# Fitting a minibinder to a Bacteroidota periplasmic protein

A tryptophan sits on a strand of the target, a periplasmic protein from Bacteroidota, followed by a proline, a second tryptophan and a short loop. This stretch is part of the site for an 88-residue minibinder, which changes here one mutation at a time. All structures and effects on binding come from a structure prediction model, so they are plausible estimates rather than measurements.

Target sequence: MKKQLVLIALLLGSYSLVAQSLEGRIRVEGFRSGQVLRESVPVDLFKSFKQDKYKIQFSYKADQVGKRGIVLFDMKTTLIKDGKTIHQSSRKNWPWLPGDMYVPVEAFDLISALQKVAYSDMGRRLDFGGLEKNLSSGNYKIKLEMVPVGEIRGRIIPAEFSFRIE

Starting binder: MTKDEKLKLIASENFDEVFEKSMAIFEKYRQDDSKPPTPEEVDEIMQVIADASKEVAKEIGMEDAETIFRLKKHFLEHLLNKAFKLLQ

A model of the two together, with the target as the first chain:
């Protein structure tokens, strides 16, 4: 708790000076969009990111960076099932350096979103003992965004990837 | 192994001291851990990263600005990774 607040607070508190323009992108490497996943348990998908089978890369450049050479971003996760948005969340005001950086999957609220969906699909029972619930059948699309904070021109191309559970 | 991959490993091998010094700075100044850090706290922690990057660059005999910047990136990446793991 104290260590989490310190690290988060440290990175947010001094970055009020930001670039006027930037460009960049997020990519999810190693994931074949549209694949049928055999691992319908969100924790098992998470393990693939932890084992570097799938990697998230964030790259950007800016004409000018804020104090300390960083830009602040909101890290947004959108989850779509069968064409319907079923989850949106963001982690606010996180600093990133220009150039290429690998992003841990924990930086996006992805696994929590998938777990929440898995519980909702299994009904409204609040079974807190079954954290490894399966995702239900359907077509899933995930959008990961880095949204620059403040009045910044330009954009970061989001990562979009999809999979099917049968 | 590429130069950047080697620098990433070197930063990882030297990260524990960076982390400990960063936590000590917060403990030195914090009255309320629910609030964002002050500019002074952030300045000191970014200085820890800068100093560690320069010290390691000197130790390996590669004190060019690009090497120091890459070490700084790798230290910050590691610090952010630890922070995000604590949130999950």
């Amino acid at each position: 708790m104290k260590k989490q607040l310190v690290l988060i607070a440290l990175l947010l508190g001094s970055y009020s000076l930001v670039a006027q323009s930037l460009e960049g992108r997020i990519r999810v490497e190693g994931f074949r969009s549209g694949q049928v996943l055999r691992e319908s348990v969100p924790v098992d998908l998470f393990k693939s990111f932890k084992q570097d089978k799938y990697k998230i890369q964030f790259s950007y450049k800016a004409d000018q960076v804020g104090k300390r050479g960083i830009v602040l971003f909101d890290m947004k996760t959108t989850l779509i099932k069968d064409g319907k948005t079923i989850h949106q969340s963001s982690r606010k005001n996180w600093p990133w350096l220009p150039g290429d950086m690998y992003v841990p999957v924990e930086a996006f609220d992805l696994i929590s979103a998938l777990q929440k969906v898995a519980y909702s699909d299994m009904g409204r029972r609040l079974d807190f003992g079954g954290l490894e619930k399966n995702l239900s059948s359907g077509n899933y699309k995930i959008k990961l965004e880095m949204v620059p904070v403040g009045e910044i021109r330009g954009r970061i191309i989001p990562a979009e990837f999809s999979f099917r559970i049968e | 192994m590429t130069k950047d991959e080697k620098l990433k490993l070197i930063a990882s091998e030297n990260f524990d001291e960076v982390f400990e010094k960063s936590m000590a700075i917060f403990e030195k100044y914090r009255q309320d851990d629910s609030k964002p850090p002050t500019p002074e706290e952030v300045d000191e922690i970014m200085q820890v990263i800068a100093d560690a990057s320069k010290e390691v660059a000197k130790e390996i005999g590669m004190e060019d600005a690009e090497t120091i910047f890459r070490l700084k990136k790798h230290f910050l990446e590691h610090l952010l990774n630890k922070a995000f793991k604590l949130l999950q």

Each variant is compared with the parent sequence, meaning the best design up to that point.

## K73N

Problem: The binder's K73, in helix 3, rests against target L97 and hydrogen bonds to the backbone of P98 and D100. What happens with asparagine here?

Solution: The predicted effect is negative, and the variant has no reliable placement on the target. Lost backbone bonds may contribute, but the contacts alone do not establish the cause. K73 stays.

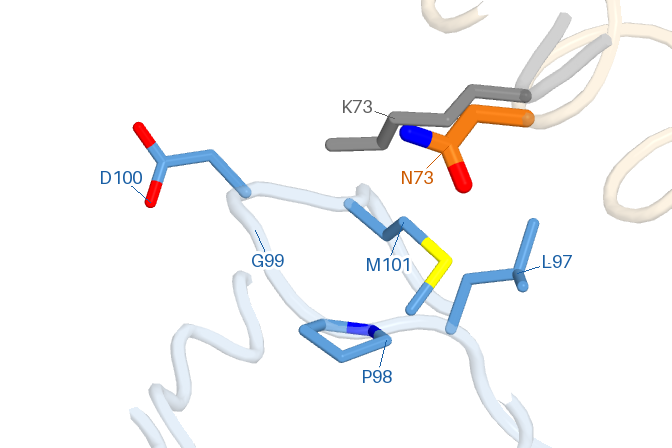
K73N, with the old side chain in gray, the new one in orange, and target residues including L97, P98 and D100 in blue. Dashes in these pictures mark polar contacts in a single prediction; the description keeps to bonds found in a majority of the models.

## M46Q

Problem: In helix 2, the binder's M46 lies against target R68. How does glutamine, similar in length but polar, compare?

Solution: This mutation has a negative predicted effect and leaves the binding geometry uncertain. Methionine may be a better partner for the hydrocarbon stretch of the arginine side chain, and it is retained.

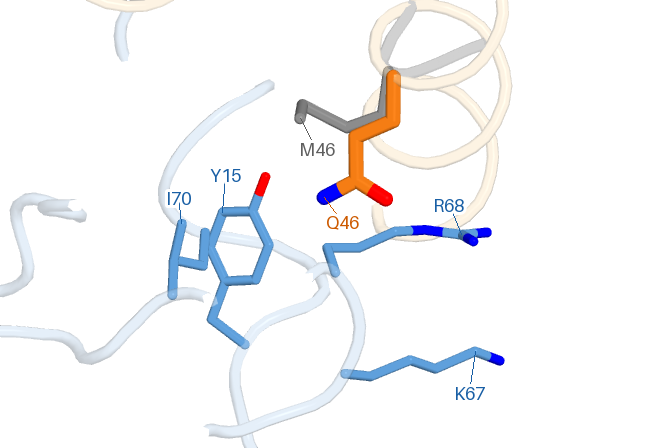
M46Q laid onto the parent's pose, near target K67, R68 and I70.

## F84Y

Problem: The binder's F84, in helix 3, nestles among target M75, W94, W96, P104, E106 and A107. What does adding a hydroxyl to its ring do?

Solution: The effect is predicted to be negative, with no convincing arrangement of the complex. These largely nonpolar surroundings may offer the hydroxyl too little room or no suitable hydrogen bond. The parent sequence stands.

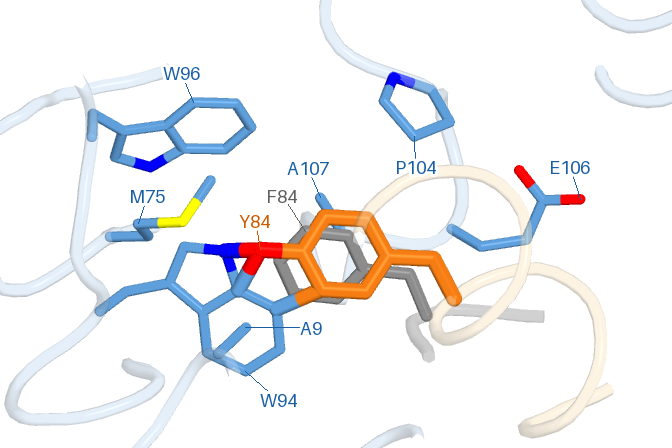
F84Y among target M75, W94, W96, P104, E106 and A107.

## L76F

Problem: L76, also in the binder's helix 3, touches target L97. Does a larger, aromatic side chain make a difference?

Solution: The predicted effect is neutral. The binder shifts, and phenylalanine reaches target P95, W96 and M101 as well as L97. The wider contact may be offset by the cost of repositioning, and L76 is kept.

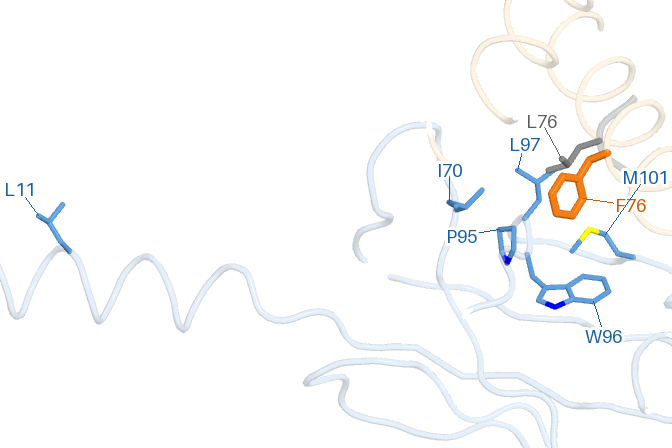
L76F beside target P95, W96, L97 and M101.

## F84H

Problem: Binder F84 sits in the patch formed by target M75, W94, W96 and their neighbors. How does a histidine ring fare there?

Solution: The prediction is negative, and the binder cannot be placed with confidence. Histidine is smaller than phenylalanine and tyrosine is larger, but both add polarity, which suggests that this patch prefers a nonpolar ring. F84 remains.

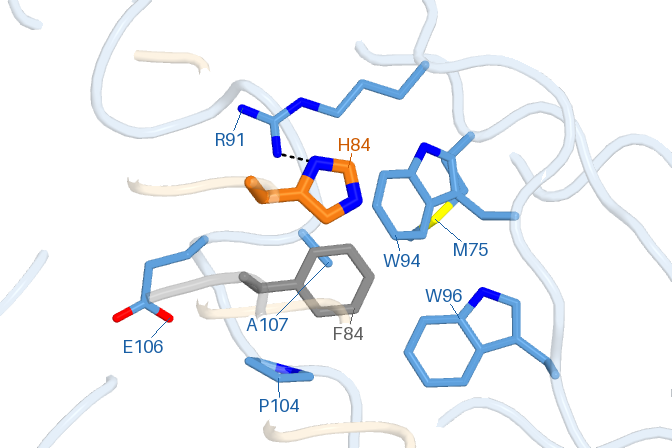
F84H with target M75, R91, W94, W96 and P104.

## K73S

Problem: The long side chain of binder K73 passes target L97 to reach the backbone of P98 and D100. What follows if it is shortened to serine?

Solution: The predicted effect is roughly neutral, so the parent sequence is unchanged. Serine only grazes L97, but the binder moves and its L76 picks up target W96. That adjustment may compensate for the lost bonds, though it is unclear why asparagine does not allow the same.

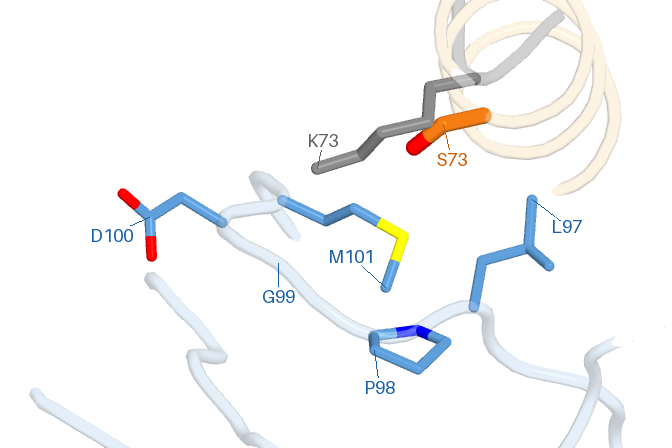
K73S next to target L97, P98, G99, D100 and M101.

## L80I

Problem: From helix 3, binder L80 leans on target W94 and W96. Does it matter if the side chain branches closer to the backbone, as in isoleucine?

Solution: The prediction shows essentially no change. In a shifted pose, isoleucine keeps both tryptophans and adds target P104, while binder V42 meets target L72. Either aliphatic shape seems to suit these aromatic surfaces, and L80 stays.

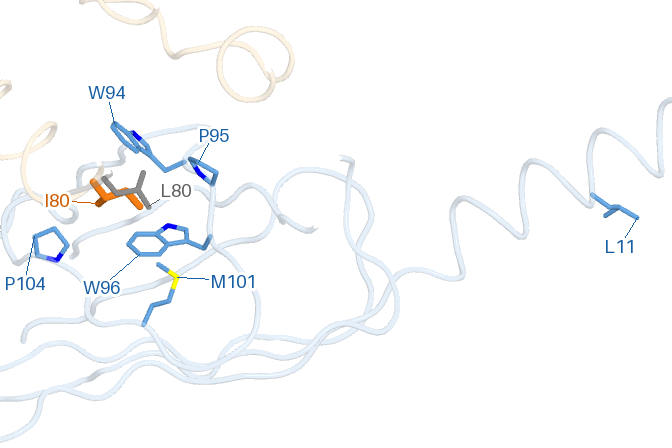
L80I near target W94, W96 and P104.

## Q88K

Problem: The binder's last residue, Q88, contacts target E106 and hydrogen bonds to its backbone. What does a lysine do in its place?

Solution: The predicted effect is positive, and Q88K enters the parent sequence. Lysine gives up the E106 contacts and merely brushes target R91, while the binder shifts so that its K72 lies against target L97. The benefit may come from this repositioning, since the new residue's own contacts do not explain it.

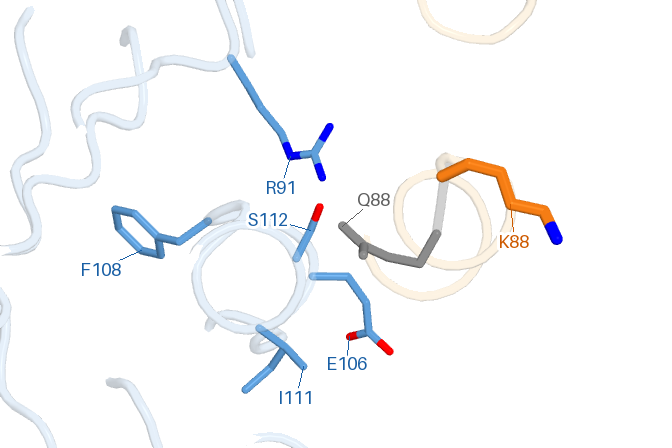
Q88K with target R91, E106 and F108.

## F69T

Problem: In the new parent sequence, F69 of helix 3 rests on target L97. How does the small, polar threonine compare?

Solution: Its predicted effect is negative, and F69 is retained. Threonine makes no lasting contact with the target. Binder P36 and P37 gain target N93 and binder K73 gains M101, but P37 leaves target W94 and K72 leaves L97. This wider rearrangement may matter more than the missing ring.

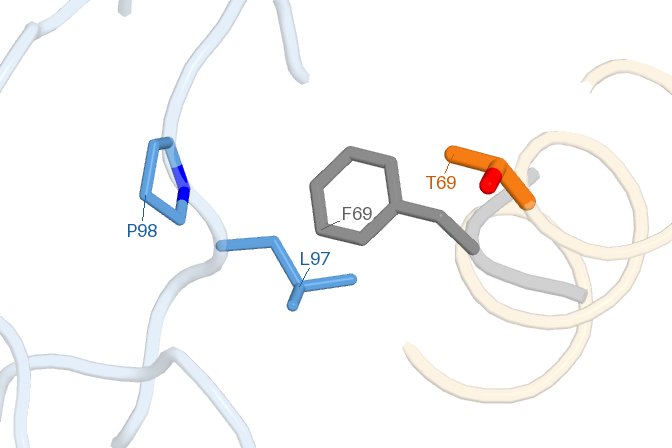
F69T beside target L97 and P98.

## F84L

Problem: Binder F84 now touches target R91 along with M75, W94, W96, P104, E106 and A107. What about leucine, which is nonpolar but has no ring?

Solution: The predicted effect is strongly negative, and no dependable pose emerges. Taken with tyrosine and histidine, this suggests that the patch needs a side chain that is broad and flat as well as nonpolar. Phenylalanine keeps its place.

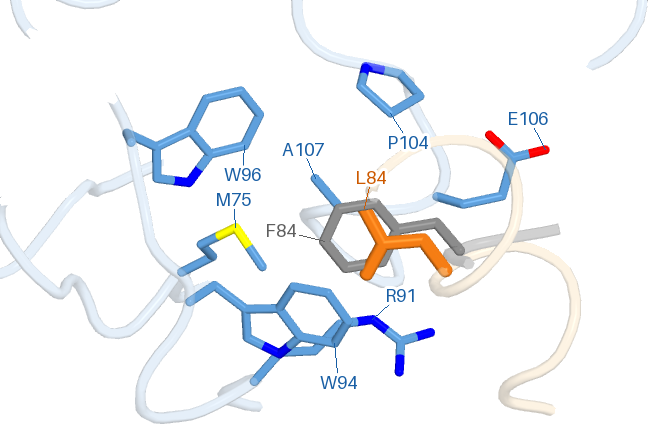
F84L among target M75, R91, W94, W96 and A107.

## P36D

Problem: P36, in the binder loop before helix 2, touches target K92. What happens when it becomes aspartate?

Solution: The effect is predicted to be strongly positive, and P36D is carried forward. Aspartate lies against target R91 and K92 and hydrogen bonds to both the K92 backbone and W94. Elsewhere, binder P39 gains target L72 and N93, and binder K85 gains E106, while F84 loses target P104. A short, negatively charged hydrogen bond acceptor probably suits this basic stretch of strand, offering polar interactions that proline's side chain cannot.

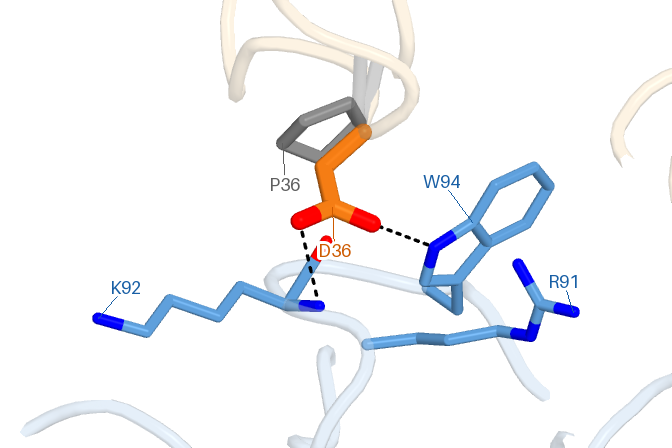
P36D with target R91, K92 and W94.

## E77Q

Problem: Binder E77, in helix 3, contacts target M101 and hydrogen bonds to the backbone of Y102. What comes of keeping its shape but removing its charge?

Solution: The mutation has a positive predicted effect and joins the parent sequence. Glutamine preserves those interactions and also packs against Y102. Binder F84 regains target P104, while binder N81 and K85 lose P104 and E106, respectively. A neutral amide is likely easier to bury here, and may avoid repulsion from nearby target D100.

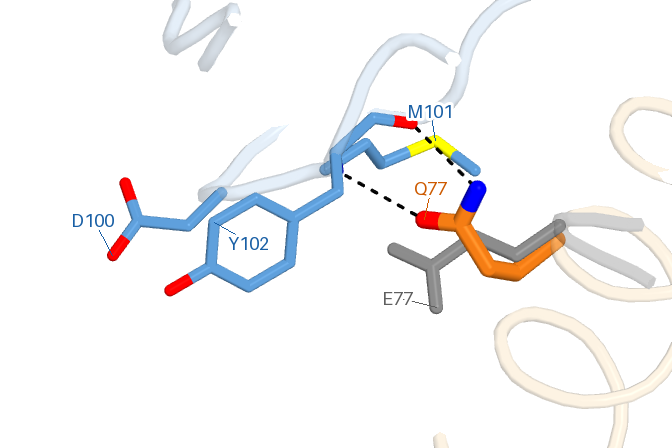
E77Q beside target D100, M101 and Y102.

## E20K

Problem: E20, in the binder's helix 1, has no persistent contact with the target. Does reversing its charge matter?

Solution: The predicted effect is neutral. Lysine does not engage the target either, presumably because the position lies away from the interface. The mutation is not kept.

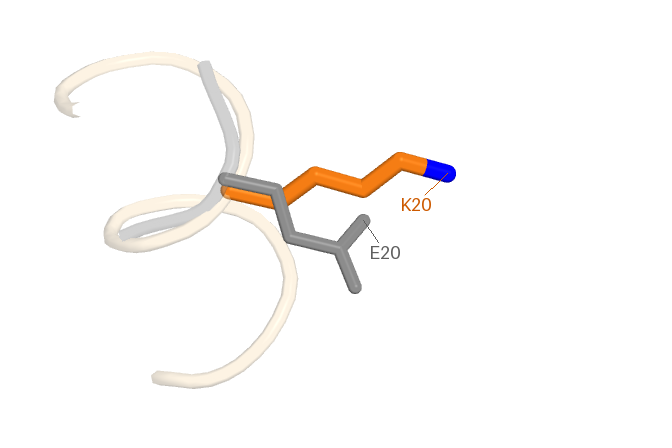
E20K, with no target residue close enough to be drawn.

## D36W

Problem: Binder D36 sits against target R91 and K92, with hydrogen bonds to the K92 backbone and W94. How does a bulky tryptophan fare?

Solution: The prediction is strongly negative, so D36 stays. Tryptophan retains only the R91 contact, although binder M46 gains target P95. Like proline, it makes neither hydrogen bond, which supports the idea that these bonds underlie aspartate's advantage.

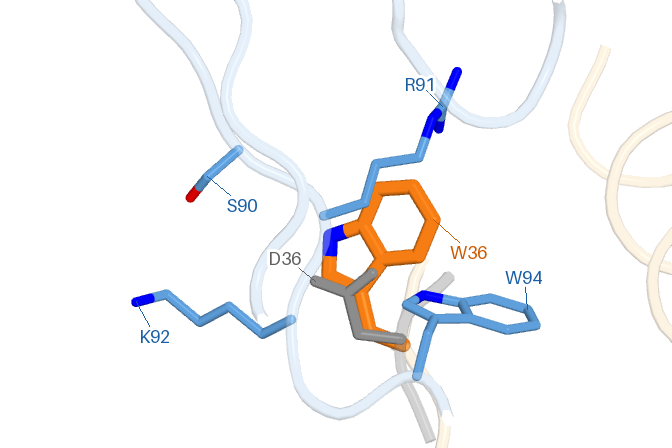
D36W near target S90, R91, K92 and W94.

## F69G

Problem: In the current parent sequence, F69 only skims target L97 and P98. What if glycine removes the side chain altogether?

Solution: The predicted effect is about neutral, and the parent sequence stands. Glycine has no stable target contact, and binder K73 loses target M101. The ring appears dispensable at this stage. Threonine is tested in a different parent, where F69 is more engaged, which may account for the different outcomes.

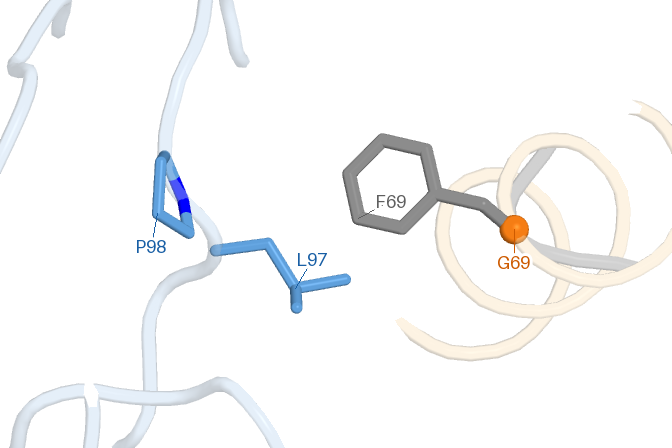
F69G beside target L97 and P98.

## L80R

Problem: Binder L80 still lies across target W94 and W96. What does a long, charged arginine do there?

Solution: The predicted effect is negative, and L80 is kept. Arginine holds on to both tryptophans and hydrogen bonds to the backbone of target P95. Binder N81, F84 and L87 also gain target P104, W96 and R91, respectively. However, binder K73 loses target M101 and its backbone bonds to P98 and D100. Those losses, or the cost of a charge in a nonpolar spot, probably outweigh the additions.

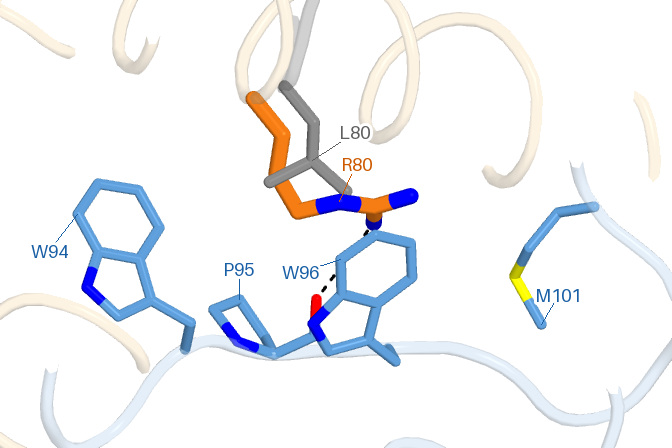
L80R with target W94, P95, W96 and M101.

## P36D/E77Q/Q88K

The best design overall carries P36D/E77Q/Q88K. Relative to the start, the combined predicted effect is strongly positive, and the interface is modelled with confidence.

Final binder: MTKDEKLKLIASENFDEVFEKSMAIFEKYRQDDSKDPTPEEVDEIMQVIADASKEVAKEIGMEDAETIFRLKKHFLQHLLNKAFKLLK

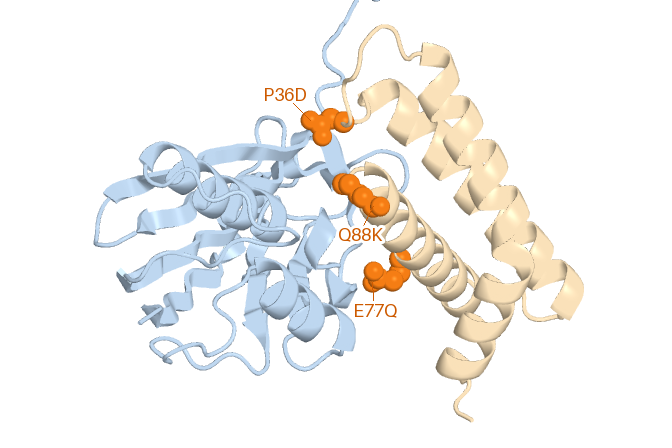
The final complex, with the target in pale blue, the binder in pale orange and the side chains of P36D/E77Q/Q88K as orange spheres.

## What this target wants from a binder

The predictions favor a nonpolar face on helix 3, laid over target W94 through L97. Binder position 84 is the most demanding of those tested, with phenylalanine preferred over tyrosine, histidine and especially leucine. Position 80 accepts leucine or isoleucine, and position 76 leucine or phenylalanine.

Around that core, they favor polar groups that reach the target's backbone: aspartate at binder position 36, beside target K92 and W94, and glutamine at 77, beside target Y102. Binder K73 bonds to the target loop at P98 and D100, though serine does about as well in the starting design. On helix 2, methionine is preferred to glutamine at 46, against target R68, while binder D43, which is never varied, forms salt bridges with target K67 and R68. Lysine is favored at binder position 88, perhaps through its influence on the pose.

The changes to avoid, according to the predictions, are added polarity or loss of the ring at binder position 84, arginine at 80, tryptophan at 36, asparagine at 73 and threonine at 69. Extra contacts alone do not ensure better predicted binding, so each mutation is best judged by what happens across the whole interface.